Sequence changes in an antibody Fv modelled against a cupin protein

Target, a Cupin 2 conserved barrel domain-containing protein from Alphaproteobacteria: MTAPRDLPYTITGRDLVSQIQDLRVQILTLSDGECIPWHFHSTVYDIFVCLQGITRIKTRGPDAQYFLAAGEHCTVAPNTAHEVSCQDTQGCKFVLVQGIGAHDFNLAGNAIAADNL

Starting Fv, numbered sequentially along each chain: VH: EVQLVESGGGLVQPGGSLRLSCVASGLTFSDGRTSWVRQAPGKGLEWVSAISGSGDSTYYSDSVKGRFTISRDSSMNTLYLQMDSLRVEDTAVYFCARKRPYGELDRRKHSDALYYWGQGTLVTVSS VL: QSVVTQPPSVSAAPGQKVTISCSGGSFNIGDYDVSWYQQLPGTAPKLLIYDDDERPSGIPDRFSGSKSGTSATLDITGLQTGDEADYYCGTKDSRRNGHVFGGGTKLTVL

Modelled complex:
Amino acid sequence: MTAPRDLPYTITGRDLVSQIQDLRVQILTLSDGECIPWHFHSTVYDIFVCLQGITRIKTRGPDAQYFLAAGEHCTVAPNTAHEVSCQDTQGCKFVLVQGIGAHDFNLAGNAIAADNL
Amino acid sequence: EVQLVESGGGLVQPGGSLRLSCVASGLTFSDGRTSWVRQAPGKGLEWVSAISGSGDSTYYSDSVKGRFTISRDSSMNTLYLQMDSLRVEDTAVYFCARKRPYGELDRRKHSDALYYWGQGTLVTVSS
Amino acid sequence: QSVVTQPPSVSAAPGQKVTISCSGGSFNIGDYDVSWYQQLPGTAPKLLIYDDDERPSGIPDRFSGSKSGTSATLDITGLQTGDEADYYCGTKDSRRNGHVFGGGTKLTVL
């Protein structure tokens, strides 16, 4: 298990489903108005699978926006800044799968800015 | 047309209590997160509190946590701010403000930014 | 640092351009979408820009927003006397799931 970090945000739930050498699976729960701030990962892909409600994922470089209903999914490549929010008054819940690589969390404000400005 | 109308402001002594109301028309508070924002005379905007669209989650700034309580009454489409243990520094115009509902035309234009604002109600805390 | 800083005032003549800055850090400007608000004298704030650079319906394109790193900018071109107001940037306060506003900038149109 990766040691807990003092994360710069608060969400309703974060449940570790499994952690093995090359795989981390979590279930995240966001209430209405909760948000995972703009960030990127240096080596891992983020695979999002929505379980409940609507999950919005915004990316920069490339710029895109995904609205995931239950059963829908998207993948964010390494070094792609993204922001995750709930777009449902009843909250949202999704699976986050991360594979091979460092399971880091790099805030976009602490790194070289997204280059699409 | 969306309207938010605050009421309940007035003069109160330090240590006193006051309850603000915000009545909505043209939208339902259950359709999205709603906030109280205040502005002291001659000063800037300060976020005070918020309640989620479901009503299950409430949030407070450090300056009011433990003294103020946000709530709502769905049957009257009314948002409340119960203010206890009032201090002189709580003197301000209090605004009800909220985001656009998720159910509007285009989800891609939705944001947590405060799209709708009431006119505000003045709270004065003084001896 | 969660403090969000704006210059206290800016001024320019009608028809000119002004730039209003909004500086912050991690946990605010750098990590969350930025919004901008106009407050005309004696009125409630009005949303001008959301999601860093998007305009709500009815806001003319002479208002534009941008963000780089931990700094955001509101540009107003073709200044009009009716633009004289206070301008606030805003973003999320991550730890409290609230909002944080800049201190405000008074725009004077000479």
């Amino acid at each position: 298990m990766t040691a807990p970090r003092d994360l710069p945000y608060t969400i309703t739930g974060r449940d570790l489903v499994s952690q093995i050498q090359d795989l981390r699976v979590q279930i995240l729960t966001l209430s209405d108005g909760e948000c995972i701030p703009w960030h990127f990962h240096s080596t891992v892909y983020d695979i999002f699978v929505c379980l409940q409600g609507i999950t919005r994922i915004k990316t920069r470089g490339p710029d895109a926006q995904y609205f995931l209903a239950a059963g829908e999914h998207c993948t964010v490549a390494p070094n792609t800044a993204h922001e995750v929010s709930c777009q449902d008054t009843q909250g949202c819940k999704f699976v986050l799968v991360q594979g091979i690589g460092a399971h880091d969390f790099n805030l976009a404000g602490n790194a070289i800015a997204a280059d699409n400005l | 047309e969306v309207q938010l109308v605050e009421s309940g402001g007035g003069l109160v002594q330090p240590g006193g209590s006051l309850r603000l109301s915000c009545v909505a028309s043209g939208l339902t508070f259950s359709d999205g997160r709603t906030s109280w924002v205040r502005q002291a005379p001659g000063k800037g905007l300060e976020w005070v509190s918020a309640i989620s669209g479901s009503g299950d989650s409430t949030y407070y700034s450090d300056s009011v946590k433990g003294r103020f309580t946000i709530s709502r009454d769905s049957s009257m489409n009314t948002l409340y701010l119960q203010m206890d243990s009032l201090r002189v520094e709580d003197t301000a115009v209090y605004f009800c403000a909220r985001k656009r509902p998720y159910g509007e035309l285009d989800r891609r234009k939705h944001s947590d930014a405060l799209y709708y604002w009431g006119q505000g109600t003045l709270v004065t805390v003084s001896s | 640092q969660s403090v969000v800083t704006q210059p206290p005032s800016v001024s320019a003549a009608p028809g000119q351009k002004v730039t209003i800055s909004c500086s912050g850090g991690s946990f605010n400007i750098g990590d969350y979408d930025v919004s901008w608000y106009q407050q005309l004298p004696g009125t409630a704030p009005k949303l001008l820009i959301y999601d860093d650079d998007e305009r709500p319906s009815g806001i003319p394109d002479r208002f534009s927003g941008s963000k780089s790193g931990t700094s955001a900018t509101l540009d107003i071109t073709g200044l009009q006397t009716g633009d004289e107001a206070d301008y606030y940037c805003g973003t999320k306060d991550s730890r409290r799931n609230g909002h944080v506003f800049g201190g405000g900038t008074k725009l004077t149109v000479l």

All structures and binding outcomes here are predictions from a modelled interface, not measurements.

(1) The first mutant combines light-chain S26->L and Y32->F in CDR-L1. S26 grazes target G109 and N110, and Y32 rests against target C35. What the pair produces is much weaker predicted binding than the starting design, which is kept. No reliable pose emerges, so contacts cannot explain the loss.

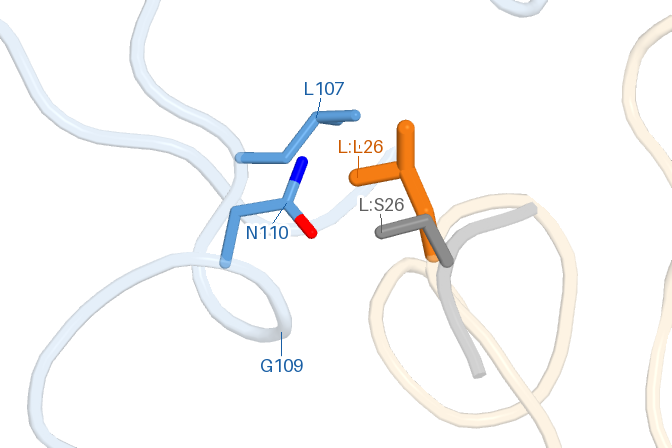
Light-chain S26->L overlaid on the earlier pose near target L107, G109 and N110, with the old side chain gray, the new one orange and target residues blue. The close-ups each come from a single predicted structure, whose polar contacts are dashed; the text goes by what most predictions agree on, which may be fewer bonds.

(2) Light-chain R95->S shortens a CDR-L3 residue that only brushes target P8. The verdict on this mutant is that it is expected to bind worse than the starting design. It cannot be placed with confidence, and the arginine's marginal contact offers little explanation.

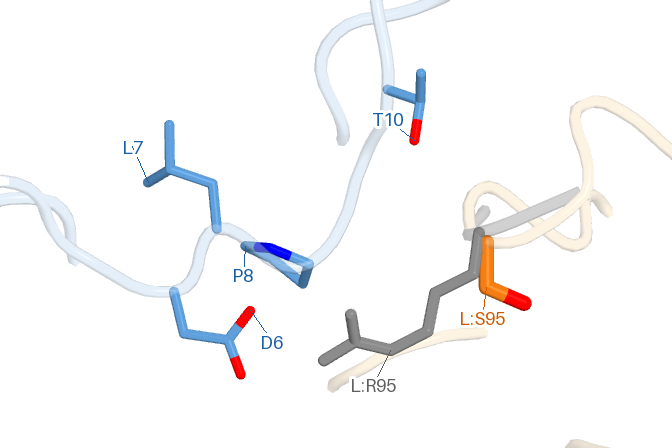
Light-chain R95->S overlaid on the earlier pose, with target D6, L7, P8 and T10.

(3) Light-chain D31->Y and D33->K replace acidic CDR-L1 residues. D31 lightly touches target W38 and G109, while D33 has no lasting partner. Following these changes, the target is predicted to be bound far worse than by the starting design. The pose is uncertain; the loop's shift toward positive charge may contribute, but neither change is isolated.

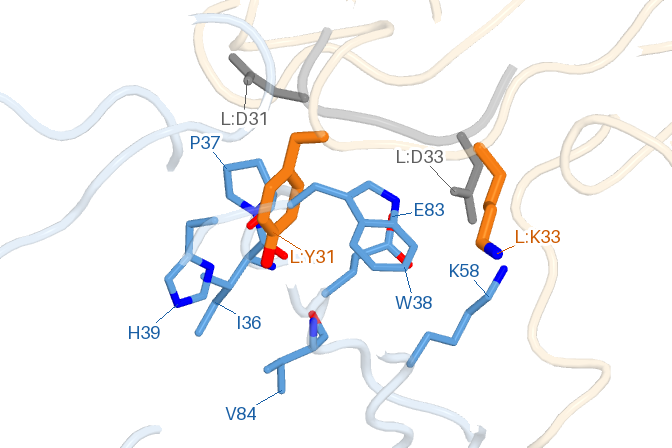
Light-chain D31->Y and D33->K overlaid on the earlier pose, near target P37, W38, K58 and E83.

(4) Heavy-chain S52->P and R107->P put prolines into CDR-H2 and CDR-H3. S52 just reaches target D32, and R107 skims target I54 and F67. What these changes produce is much tighter predicted binding, and the mutant becomes the best design so far. P52 lies against target S31, and the P107 backbone hydrogen-bonds to target Q87. Heavy-chain S54 now meets target Q90, and heavy-chain D56 replaces S57 in bonding to target S31. The prolines may hold their loops in shapes that suit these target loops, though their separate shares are unknown.

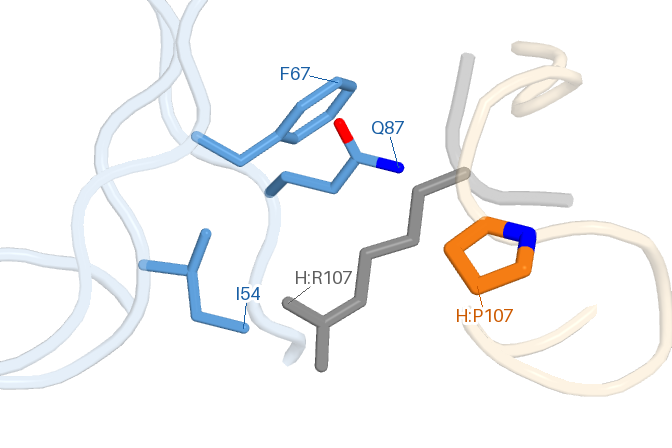
Heavy-chain R107->P, with target I54, F67 and Q87.

(5) Heavy-chain Y59->N and H110->T exchange rings for small polar groups. Y59, in CDR-H2, lies against and hydrogen-bonds to target E34; H110, in CDR-H3, rests on target R56 and Q87. The result for this mutant is that it binds better in the model than the best design so far, and it is carried forward. N59 hardly reaches target E34, but heavy-chain S57 bonds to that residue instead of target T12. T110 hydrogen-bonds to target R56 and Q87, while light-chain S26 and R95 gain bonds to the target backbone at N110 and P8, respectively. The benefit may come from this wider rearrangement and cannot be assigned to either change.

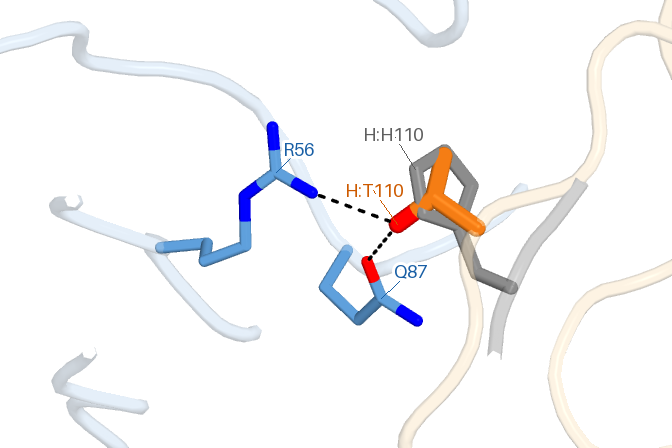
Heavy-chain H110->T, with target R56 and Q87.

(6) Light-chain F27->W enlarges a CDR-L1 ring nestled among target P37, W38, L107 and G109. Following this change, the target is expected to be bound far worse than by the best design so far. W27 finds no stable contact, light-chain S26 loses its hydrogen bonds to target G109 and N110, and heavy-chain S54 leaves target Q90. The indole is probably too large for this mostly nonpolar niche.

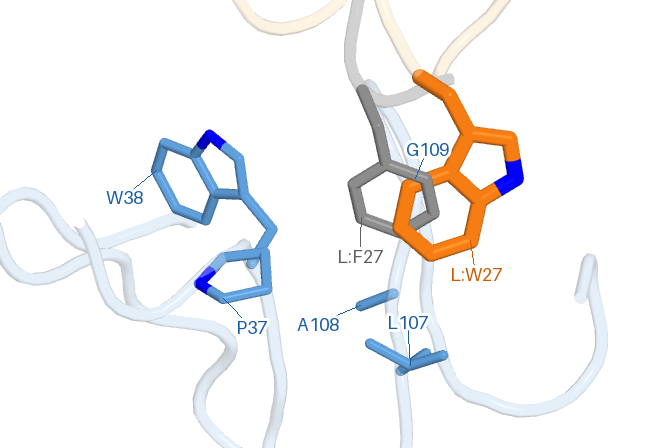
Light-chain F27->W, with target P37, W38, L107, A108 and G109.

(7) Heavy-chain T110->F replaces the threonine that hydrogen-bonds to target R56 and Q87. What this produces is essentially unaltered predicted binding, and threonine stays. F110 leans on target Q87, and heavy-chain P52 gains contact with target D32. Packing apparently compensates for the lost bonds.

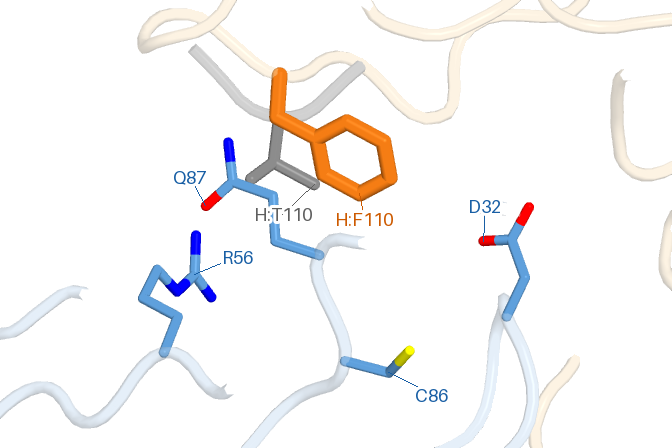
Heavy-chain T110->F, with target D32, R56, C86 and Q87.

(8) Heavy-chain N59->R places a positive charge where asparagine grazes target E34. The verdict on this mutant is that its computed binding is far worse than that of the best design so far. R59 forms a salt bridge with target E34, but heavy-chain R33 loses its packing against target D32. Heavy-chain Y102 and light-chain S26 also lose bonds to the target backbone at C86 and G109, respectively. Accommodating the long side chain seems to cost more than the charge pair returns.

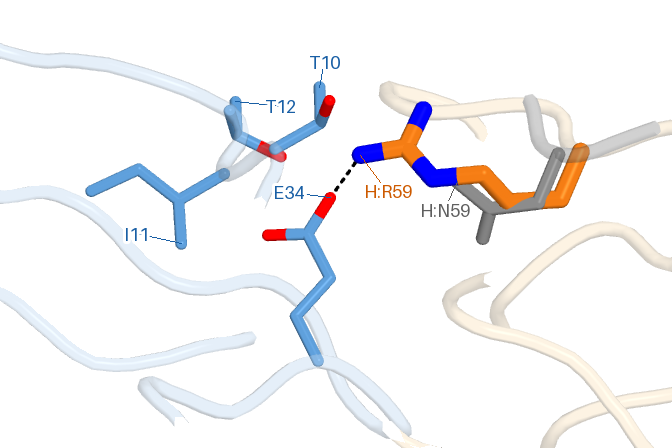
Heavy-chain N59->R, with target T10, I11, T12 and E34.

(9) Heavy-chain S54->N accompanies light-chain F27->Y. S54, in CDR-H2, sits against target Q90, and F27 against target P37, W38, L107 and G109. Following both changes, the target is predicted to be bound far worse than by the best design so far. N54 only skims target S31 and Q90, while Y27 contacts target L107, A108 and G109 but not P37 or W38. Despite some new packing elsewhere, heavy-chain S30 and R33 lose their respective bonds to target Q90 and D32. The added hydroxyl may displace the ring, although N54 could also contribute.

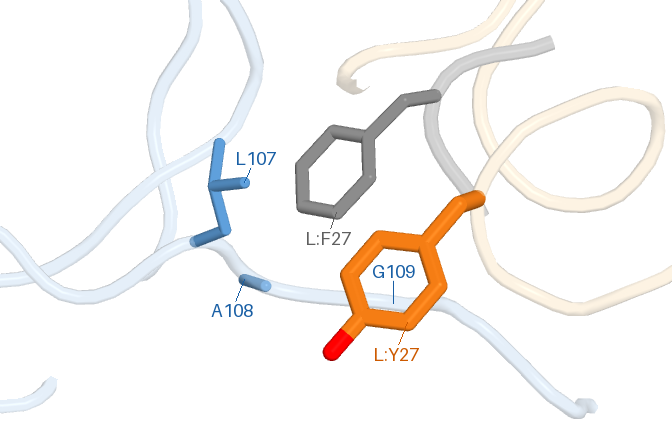
Light-chain F27->Y, with the old binder overlaid on the new pose, beside target L107, A108 and G109.

(10) Heavy-chain S54->P is paired with light-chain Y32->F. S54 contacts target Q90, and Y32 now rests on and hydrogen-bonds to target E83. What the pair produces is weaker predicted binding than the best design so far. The pose shifts: P54 stays on target Q90, F32 meets target R56, and heavy-chain Y102 loses its packing against target D32, which heavy-chain D112 now approaches. The missing hydroxyl bond and repulsion between the aspartates may outweigh the contacts gained elsewhere.

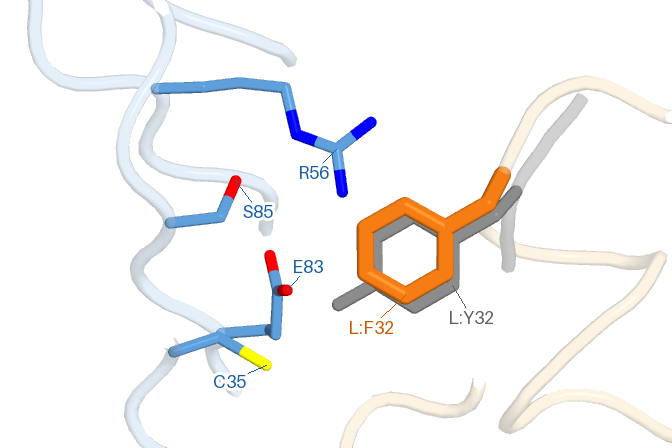
Light-chain Y32->F, with the old binder overlaid on the new pose, beside target C35, R56, E83 and S85.

(11) Light-chain F27->R puts a flexible, charged side chain in place of the ring touching target P37, W38, L107 and G109. The result for this mutant is that it is expected to bind worse than the best design so far. R27 keeps only target L107 from that group and forms a salt bridge with target D115, while light-chain S26 loses its bonds to the target backbone. The charge pair appears to be a poor substitute for the ring's fit.

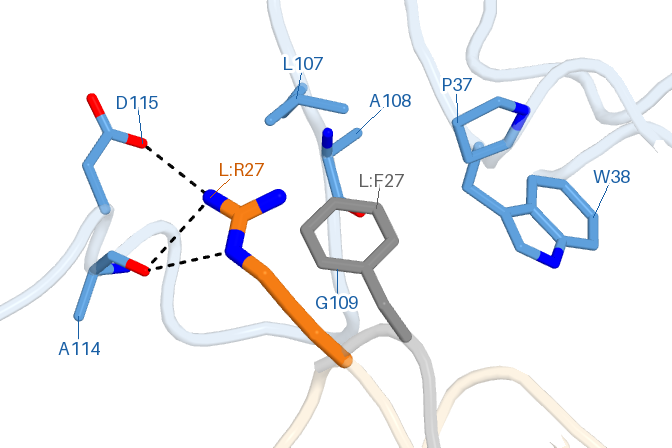
Light-chain F27->R, with target P37, W38, L107, G109 and D115.

(12) Heavy-chain G53->L and T110->L introduce leucines. G53, in CDR-H2, lightly touches target T89 and Q90, and T110 bonds to target R56 and Q87. Following these changes, the modelled target is bound worse than by the best design so far. L53 rests on target T89 and L110 on target R56 and Q87, but heavy-chain S30, R33 and Y102 lose hydrogen bonds to the target. Since heavy-chain position 110 tolerates phenylalanine, replacing the glycine is the likelier cause, though it is not tested alone.

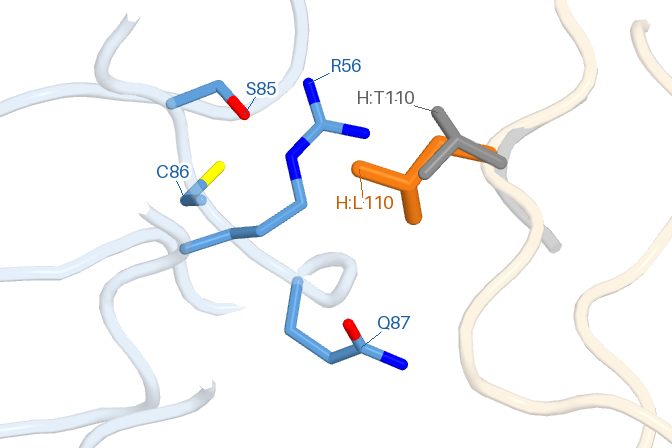
Heavy-chain T110->L, with target R56, S85, C86 and Q87.

(13) Light-chain S94->W enlarges a CDR-L3 residue that brushes target C35 and P37. What this change produces is tighter predicted binding, making the mutant the best design so far. W94 spreads across target P8, Y9, P37 and L107, and the light-chain D31 backbone gains a hydrogen bond to target W38. Covering this nonpolar patch probably outweighs the hydrogen bonds lost by heavy-chain T110 and light-chain S26.

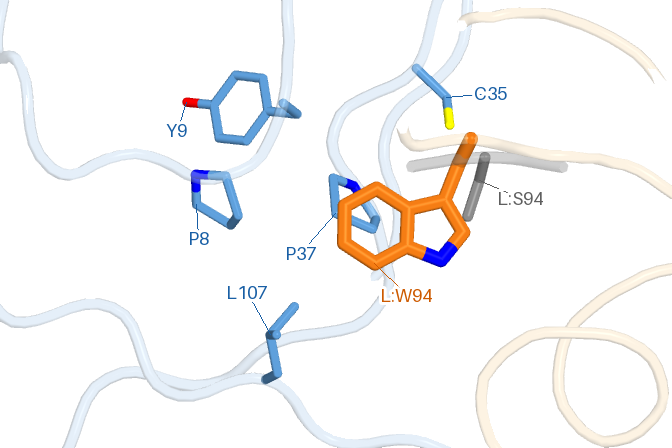
Light-chain S94->W, with target P8, Y9, C35, P37 and L107.

(14) Heavy-chain P52->R is combined with light-chain S26->L. P52 now only grazes target S31 and D32, and S26 just reaches target N110. The verdict on this mutant is that it is predicted to bind far worse than the best design so far. With no dependable pose, contacts give no explanation. Light-chain S26->L also appears in mutant 1, which casts suspicion on it without isolating it.

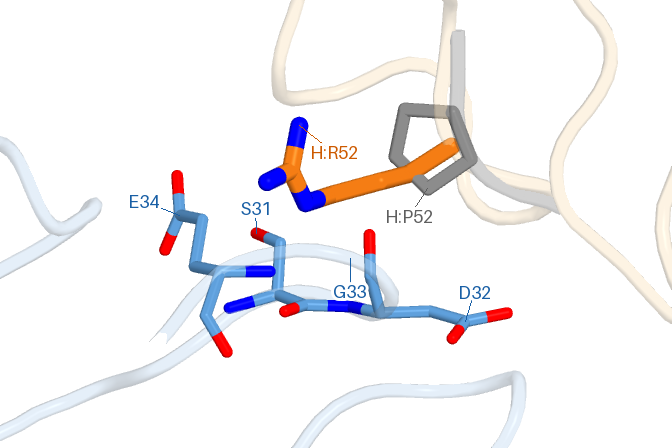
Heavy-chain P52->R overlaid on the earlier pose, with target S31, D32, G33 and E34.

The best design overall is mutant 13, which carries heavy-chain S52->P, Y59->N, R107->P and H110->T with light-chain S94->W. Its interface is confidently modelled, and it is predicted to bind far better than the starting design.

Final sequence: VH: EVQLVESGGGLVQPGGSLRLSCVASGLTFSDGRTSWVRQAPGKGLEWVSAIPGSGDSTNYSDSVKGRFTISRDSSMNTLYLQMDSLRVEDTAVYFCARKRPYGELDPRKTSDALYYWGQGTLVTVSS VL: QSVVTQPPSVSAAPGQKVTISCSGGSFNIGDYDVSWYQQLPGTAPKLLIYDDDERPSGIPDRFSGSKSGTSATLDITGLQTGDEADYYCGTKDWRRNGHVFGGGTKLTVL

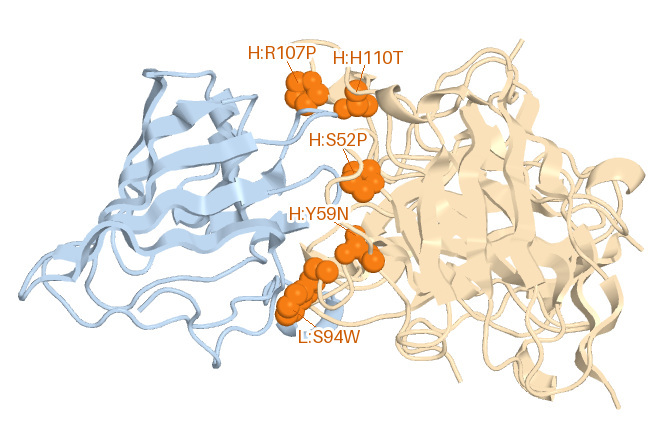
The whole final complex, with the target pale blue, the binder pale orange and side chains that differ from the start as orange spheres.

The predictions favor a heavy chain that grips the target loops at S31–G33 and Q87–Q90. Heavy-chain Y102 spans both, combining aromatic packing with hydrogen bonds. Basic heavy-chain R33 and K99 engage target D32, while small polar heavy-chain residues line the edges: S30 and S54 at target Q90, and D56 at target S31. Prolines at heavy-chain 52 and 107 are favored as a pair, as are heavy-chain N59 and T110, although position 110 also accepts phenylalanine.

On the light chain, the predictions favor tryptophan at 94 and phenylalanine at 27, near the nonpolar surface around target P37 and L107. Acidic light-chain D31 pairs with target R60, aromatic light-chain Y32 covers target W38 and E83, and light-chain K92 and N97 hydrogen-bond to the target backbone. The models disfavor tryptophan or arginine at light-chain 27, serine at light-chain 95 and arginine at heavy-chain 59. Less certainly, because they come only in paired changes, they also disfavor light-chain S26->L, F27->Y and Y32->F and heavy-chain G53->L. Added bulk or a new salt bridge is best avoided where it unseats the packing and backbone hydrogen bonds already in place.